# Binder replacements against 2'-5' RNA ligase

Target, 2'-5' RNA ligase: MSQDLYGSTSAWVHPAYQLITADAEQAKQTGGMCALYPRRDFAEALVVEGGEPVEDMHVTLAYFGEDVSDLPADTVARAVASVADQYTHAIEARVMGHAIFNPDGGPTGKFDPCIVYLIGDSQEIGPLRQQIVEACGSVLPNMHKQHEPFIPHCTAAYAIQKLTYTGPIVFDRISIDWAGQHMDFPLLDDNI

Starting binder: KTYILELDFSKDDDGDPKLDIRLLSGDDGDLDDINEEFLRKNFGLDISKADEQKVIIIFEVDD

Modelled complex:
């Protein structure tokens, strides 16, 4: 039964597969999301060759769609800020393992597989995500449907490769990425 | 021990969320303990609302 998911039998581990990520890069320039971002030292531990740059390590809390140009950016920012202001500390969690999303291209066969860090050991991230989705949904009557189940994760690469890091991770800000613009709402850090 | 699981989120004939867990690698004797509650506690999964998808997870369990 066992097949090496990283090895010779996986059709999802092809070197040229990374060339298929061009549509994802365009969505970053017009799309929108709200996310947790790790403190720099933790983000650096997650970087792998051929993967996302350190400054892009994040845990998506809410996704607003591939094109947010007609959506009210200031109104969403205020909703996110109202949630972020309730948090007086950095959020501590743990990379519990790894996952391959879209191993067969997803429901339509068109999505690139990706390898991600699974984020757990936190009682705060689930409720935070729910608060963000509810606050943004109250001001966006046609808000993009959020993916369920919520699987807290940080994408390492839009290609399949083996990850090794497990261990602590600290998130020090809630941020909005909106049509190529980036806004941070710092969480207050405790020294740790 | 390293475990590799395939999680297959789907809906049953009544349209209710369903999760099928398949062990791809690891100790078969642990399957009763690696269930929906384990996934909720360790990975924060709320499977009561699930879109159709397939996810492969890889994790270690200490002895």
């Amino acid at each position: 039964m066992s097949q090496d998911l990283y090895g010779s039998t996986s059709a999802w581990v092809h070197p040229a597969y990374q060339l298929i990520t061009a549509d994802a890069e365009q969505a970053k320039q017009t799309g929108g999301m709200c996310a947790l971002y790790p403190r720099r030292d933790f983000a650096e531990a997650l970087v792998v060759e051929g993967g996302e740059p350190v400054e892009d390590m994040h845990v998506t809390l809410a996704y607003f769609g591939e094109d947010v140009s007609d959506l009210p950016a200031d109104t969403v920012a205020r909703a996110v800020a109202s949630v972020a202001d309730q948090y007086t500390h950095a959020i501590e969690a743990r990379v519990m393992g790894h996952a391959i999303f879209n191993p067969d291209g997803g429901p339509t066969g068109k999505f690139d597989p990706c390898i991600v860090y699974l984020i757990g050991d936190s009682q705060e991230i689930g409720p935070l995500r729910q608060q963000i989705v509810e606050a943004c949904g109250s001001v966006l009557p046609n808000m993009h449907k959020q993916h369920e189940p919520f699987i807290p994760h940080c994408t390492a690469a839009y290609a399949i490769q083996k990850l090794t890091y497990t261990g602590p991770i600290v998130f020090d800000r809630i941020s909005i990425d909106w049509a190529g613009q980036h806004m941070d709402f710092p969480l207050l850090d405790d020294n740790i | 021990k390293t475990y590799i699981l395939e999680l297959d989120f789907s809906k049953d004939d009544d349209g209710d969320p369903k999760l099928d867990i398949r062990l791809l690698s690891g100790d078969d004797g642990d399957l009763d303990d690696i269930n929906e509650e384990f996934l909720r506690k360790n990975f924060g999964l709320d499977i009561s609302k699930a879109d159709e998808q397939k996810v492969i997870i890889i994790f270690e369990v200490d002895d």

All structures and changes in binding described here are predicted, not measured.

## Step 1: Asp51 to Pro

Problem: Each step alters the template, the best binder so far. Is replacing its Asp51 with Pro positive, negative or null for predicted affinity?

Solution: Strongly negative. This loop aspartate forms a salt bridge with target Lys145 and hydrogen bonds with the backbone of target Glu148. Proline has neither a charge nor a backbone NH, which may explain why no reliable complex emerges.

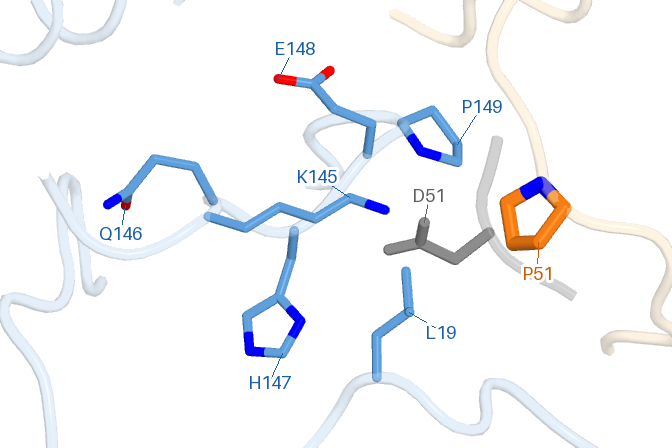
Asp51 to Pro near target Lys145 and Glu148, with the old side chain gray, the new one orange and target residues blue. Here and below, any dashes link polar atoms that lie close in one sampled model; some don't hold up in repeat predictions, and the text doesn't count them.

## Step 2: Ala50 to Leu

Problem: Is the Ala50 to Leu variant predicted to be a stronger binder?

Solution: No, far weaker. In the same loop, Ala50 only grazes target Glu148 and Pro149. Leucine leaves the binding mode uncertain, perhaps because its bulk displaces the neighboring Asp51.

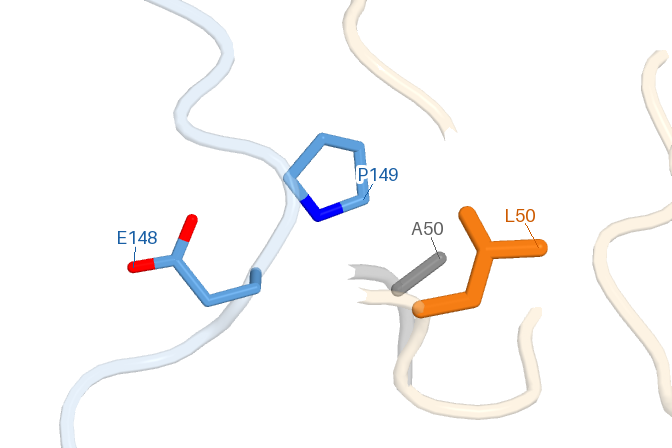
Ala50 to Leu beside target Glu148 and Pro149.

## Step 3: Asp33 to Glu

Problem: Relative to the template, is the Asp33 to Glu variant modelled as tighter or looser?

Solution: Neither; predicted affinity is about the same. The replacement keeps the negative charge, and this loop position makes no lasting target contact with either side chain.

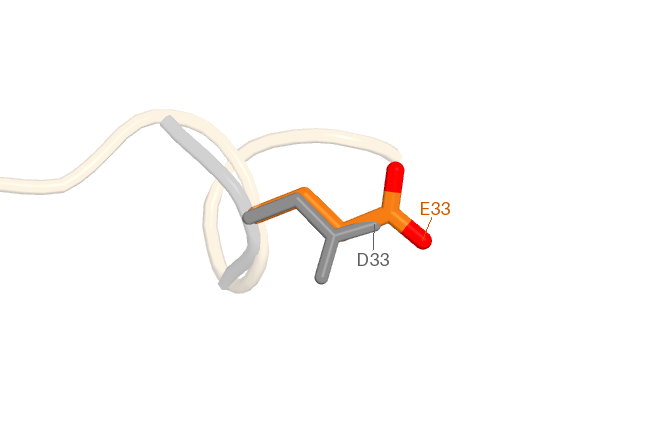
Asp33 to Glu, with no target residue near enough to draw.

## Step 4: Leu45 to Tyr

Problem: Rate Leu45 to Tyr as positive, negative or null for predicted affinity.

Solution: Negative. Both side chains rest on target Ile151 from a binder loop. The variant adds a backbone hydrogen bond from binder Asn42 to target Asp121 and packs binder Ala50 against target Pro149, so the contacts do not explain the decline. A large, polar-tipped ring may fit this spot poorly.

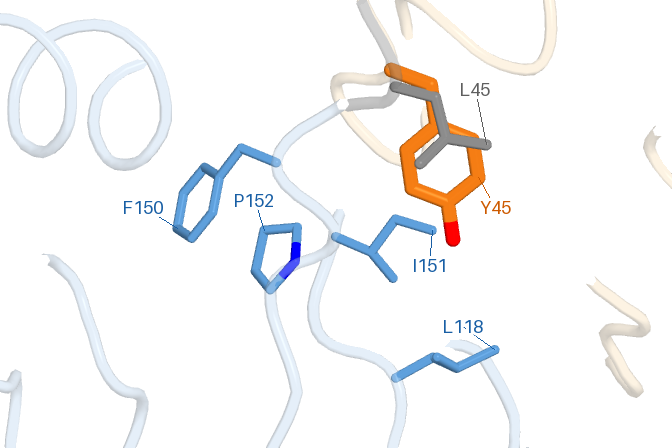
Leu45 to Tyr near target Leu118, Phe150 and Ile151.

## Step 5: Leu24 to Gln

Problem: Is the Leu24 to Gln variant expected to bind more strongly?

Solution: No, more weakly. Neither residue holds a target contact from the binder's second strand, but binder Ile58 stops packing against target His98. The effect is presumably indirect, perhaps through the binder's own fold.

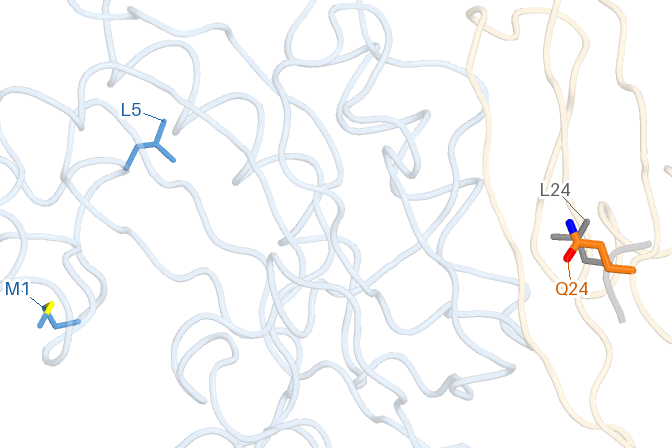
Leu24 to Gln with target Met1 and Leu5.

## Step 6: Phe9 to Tyr, Phe43 to Tyr, Ile56 to Met, Phe59 to Tyr

Problem: With these replacements together, is predicted binding tighter or looser than the template's?

Solution: Much looser, with no dependable placement on the target. In the template, Phe9 packs against target Pro149, Phe43 against target Met96 and Leu118, and Ile56 against target Ile100 and Pro103; Phe59 brushes the surface. Hydroxyls may be unwelcome at such nonpolar sites, but no single replacement can be blamed.

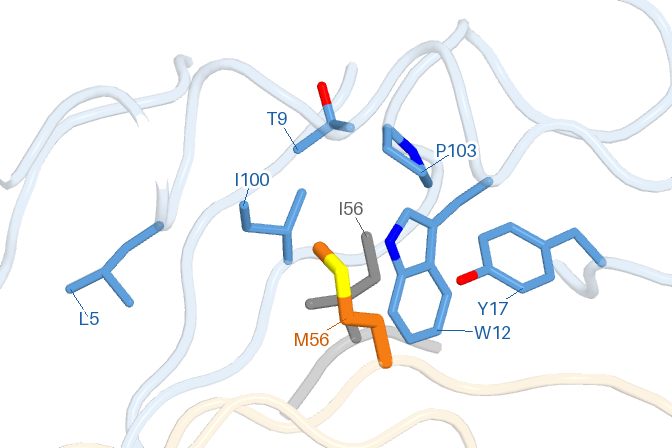
Ile56 to Met near target Ile100 and Pro103.

## Step 7: Val55 to Trp

Problem: Is Val55 to Trp positive, negative or null for computed affinity?

Solution: Negative. Valine, in the binder's third strand, sits against target Phe101. Tryptophan reaches target Pro149 and Ile151 instead, and the binder shifts. Although contacts form elsewhere, hydrogen bonds are lost from binder Ile56 to target Ile100 and from binder Asp51 to target Glu148. The bulky ring seems to disturb the strand pairing.

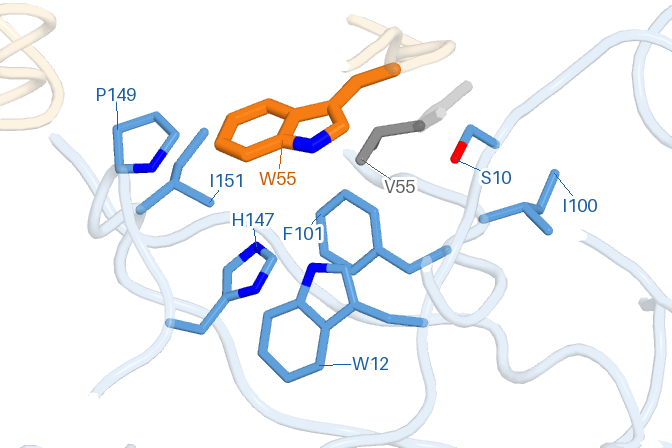
Val55 to Trp among target Phe101, Pro149 and Ile151.

## Step 8: Ile4 to Trp

Problem: Is the Ile4 to Trp variant a stronger binder in the prediction?

Solution: No, it binds about as well. Isoleucine, in the first strand, has no stable target contact, whereas tryptophan reaches target Ile100. Binder Lys54 also gains a salt bridge with target Asp104. Added contacts need not bring a predicted benefit, and the template stays.

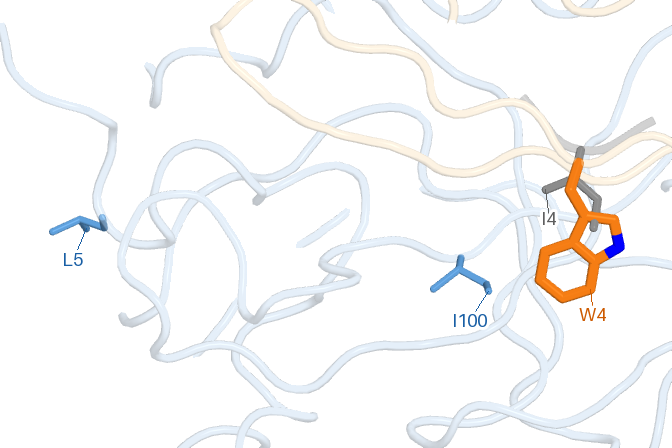
Ile4 to Trp with target Leu5 and Ile100.

## Step 9: Lys18 to Gln, Ser25 to Tyr, Asp30 to Ser, Ile57 to Leu

Problem: Against the template, is this combination expected to bind more tightly or more loosely?

Solution: More loosely. Of these positions, only Ile57 engages the target, at Leu118, which leucine merely skims. The binder moves, gaining the Lys54 salt bridge but parting its Phe9 from target Pro149 and its Phe43 from target Met96. Poorer packing is a plausible cause, though the replacements cannot be judged separately.

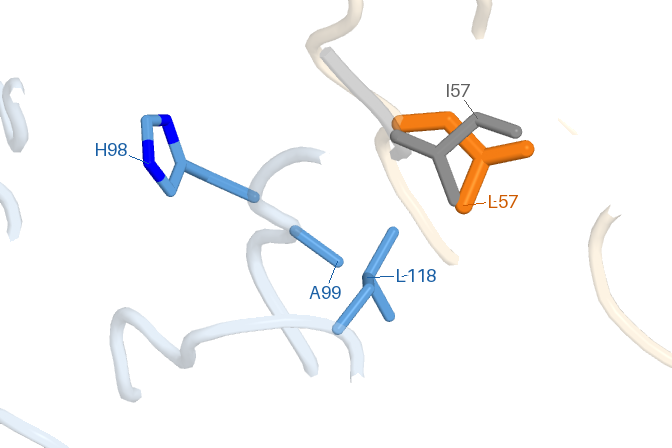
Ile57 to Leu near target His98, Ala99 and Leu118.

## Step 10: Leu24 to Tyr, Asp46 to Tyr, Asp51 to Tyr, Ile56 to Phe

Problem: Rate this set as positive, negative or null for predicted affinity.

Solution: Strongly negative; no convincing complex results. Leu24 and Asp46 have little or no target contact, but tyrosine cannot keep Asp51's salt bridge, and phenylalanine may crowd the spot where Ile56 meets target Ile100. Each replacement's share is unknown.

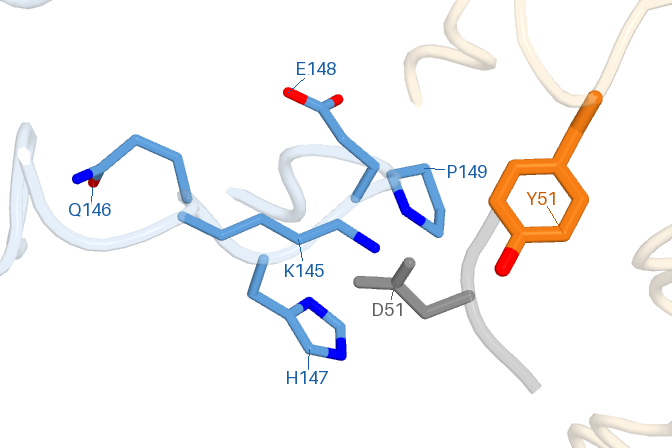
Asp51 to Tyr, overlaid on the template's pose, near target Lys145 and Glu148.

## Step 11: Ile57 to Phe

Problem: Is the Ile57 to Phe variant predicted to bind more strongly?

Solution: Yes, more strongly. From the third strand, isoleucine packs against target Leu118 alone, while phenylalanine also reaches target Ala99 and Ile151. Its flat ring appears to fill this hydrophobic patch better. The variant becomes the template.

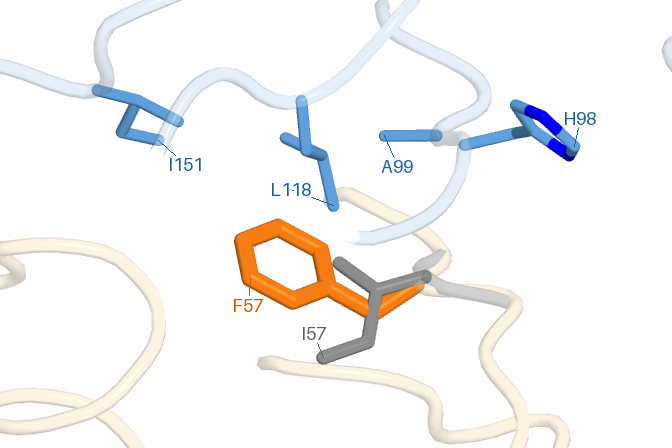
Ile57 to Phe among target Ala99, Leu118 and Ile151.

## Step 12: Ile56 to Thr

Problem: Relative to the template, is the Ile56 to Thr variant modelled as tighter or looser?

Solution: Far looser. Ile56 pairs its backbone with target Ile100 and lays its side chain against that residue and target Pro103. Threonine keeps only glancing contact, and the binder shifts. Though similarly branched, it is smaller and polar, suggesting that isoleucine's nonpolar packing holds the strand in place.

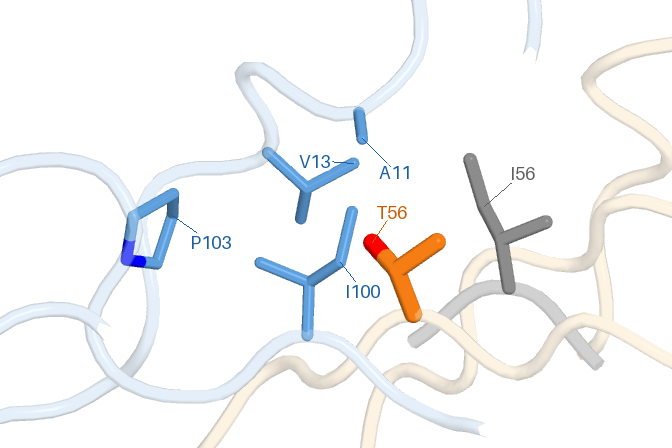
Ile56 to Thr near target Ile100 and Pro103.

## Step 13: Phe57 to Gln

Problem: Is Phe57 to Gln positive, negative or null for predicted affinity?

Solution: Strongly negative. The ring's packing against target Ala99, Leu118 and Ile151 gives way to an uncertain binding mode. A polar amide probably finds little in this greasy patch to repay the loss of its water.

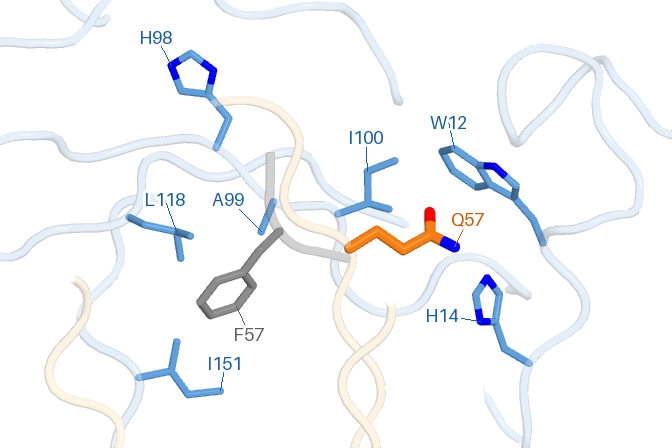
Phe57 to Gln among target Ala99, Leu118 and Ile151.

## Step 14: Phe43 to Leu, Ile47 to Thr, Val55 to Thr, Ile56 to Leu

Problem: Is a variant with all these replacements expected to be a stronger binder?

Solution: No, much weaker, and it has no settled position on the target. Ile47 makes no lasting contact, but the others alter packing against target Met96, Leu118, Phe101 and Ile100. Changes in size, polarity or branching could each contribute.

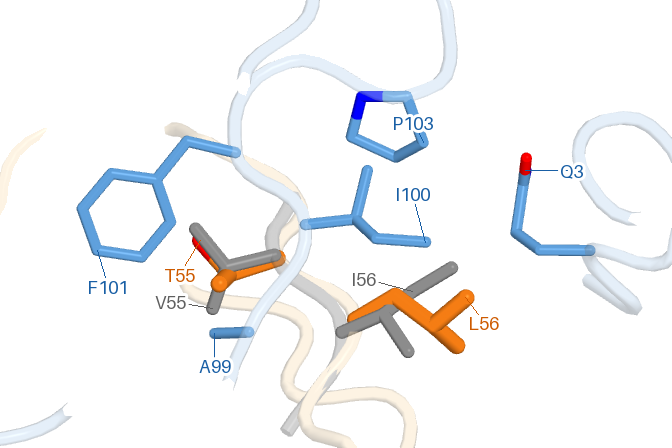
Ile56 to Leu and Val55 to Thr near target Ile100, Phe101 and Pro103.

## Step 15: Leu45 to Ile

Problem: Compared with the template, is the Leu45 to Ile variant tighter or looser in the prediction?

Solution: Tighter. Leu45 by now touches target Pro149 as well as Ile151, and isoleucine keeps both. Binder Phe9 gains contact with target Ile151, while binder Gln53 loses a hydrogen bond to the backbone of target Glu148. Given the tyrosine result, a compact aliphatic shape seems to suit this site. Ile45 joins the template.

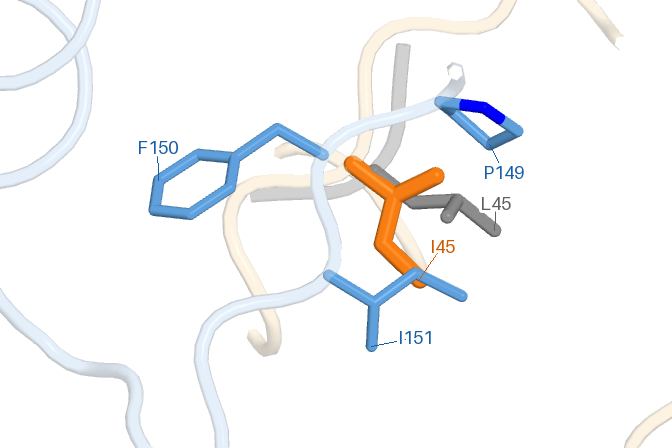
Leu45 to Ile beside target Pro149, Phe150 and Ile151.

## Step 16: Ile47 to Leu, Asp51 to Tyr, Lys54 to Arg, Phe57 to Trp

Problem: Rate this group as positive, negative or null for computed affinity.

Solution: Strongly negative, with no trustworthy complex. Ile47 and Lys54 touch the target only lightly. Asp51's salt bridge is again removed, and tryptophan may be too large for Phe57's place against target Ala99 and Leu118, but neither explanation is tested alone here.

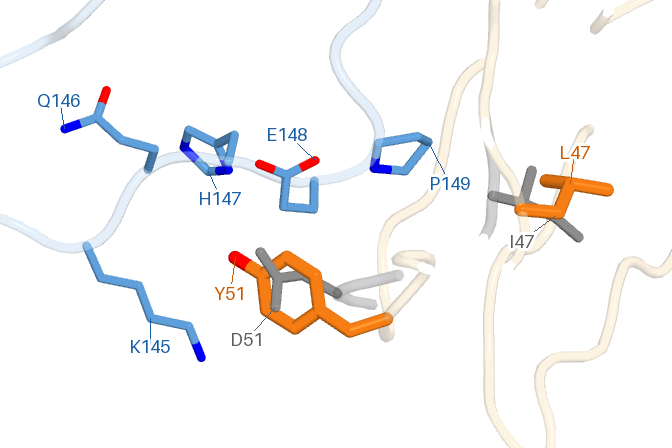
Asp51 to Tyr and Ile47 to Leu near target Lys145, Glu148 and Pro149.

## Step 17: Gly26 to Thr, Ile34 to Val, Arg40 to Lys, Ile47 to Thr

Problem: Is this combined variant predicted to be a stronger binder?

Solution: Yes, stronger, though the contacts do not show why. None of the new residues steadily touches the target. Position 47 gives up its faint contact with target Pro149, and binder Ile56 stops packing against target Ile100 while keeping their backbone bond. The replacements share the credit, and all enter the template.

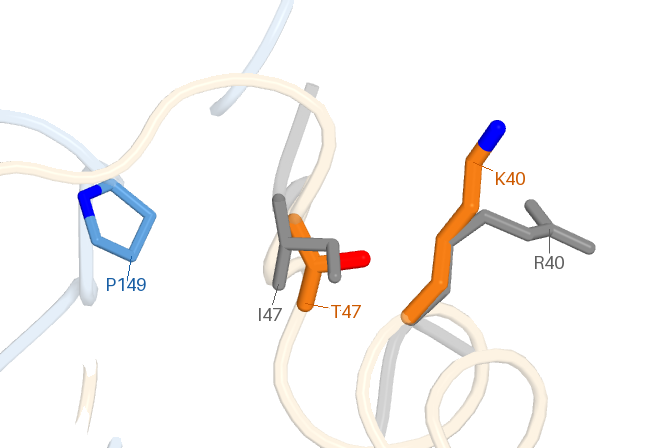
Ile47 to Thr and Arg40 to Lys, with target Pro149.

## What the target wants

The best design carries the replacements from steps 11, 15 and 17. Its interface is modelled with confidence, and it is predicted to bind far better than the starting binder.

Final binder: KTYILELDFSKDDDGDPKLDIRLLSTDDGDLDDVNEEFLKKNFGIDTSKADEQKVIFIFEVDD

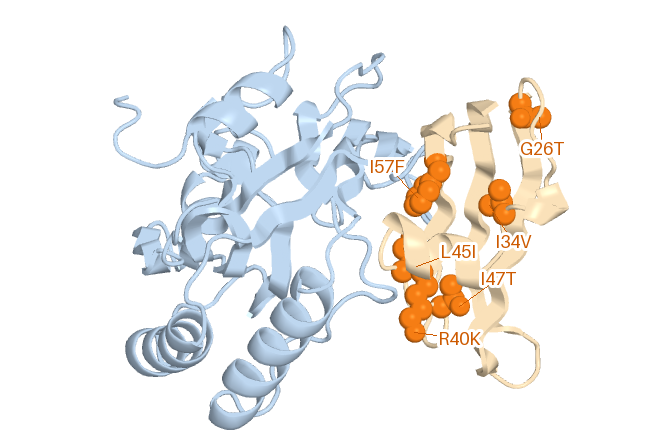
The final complex, with the target pale blue, the binder pale orange and side chains that differ from the start as orange spheres.

The predictions favor a binder strand whose Ile56 and Ile58 pair backbones with target Ile100 and His98. Along it, they favor nonpolar side chains of fitting size: valine at 55 against target Phe101, isoleucine at 56 against target Pro103, and phenylalanine at 57 over target Ala99 and Leu118.

Alongside, binder Phe43 covers target Met96 and Leu118, while binder Phe9 and a compact Ile45 meet target Pro149 and Ile151. The favored loop keeps a small Ala50 and an Asp51 that bonds to target Lys145 and the backbone of target Glu148.

The predictions argue against polar residues at binder positions 56 and 57, added bulk at 45, 50 and 55, giving up Asp51, and glutamine at 24, even though that position makes no lasting target contact.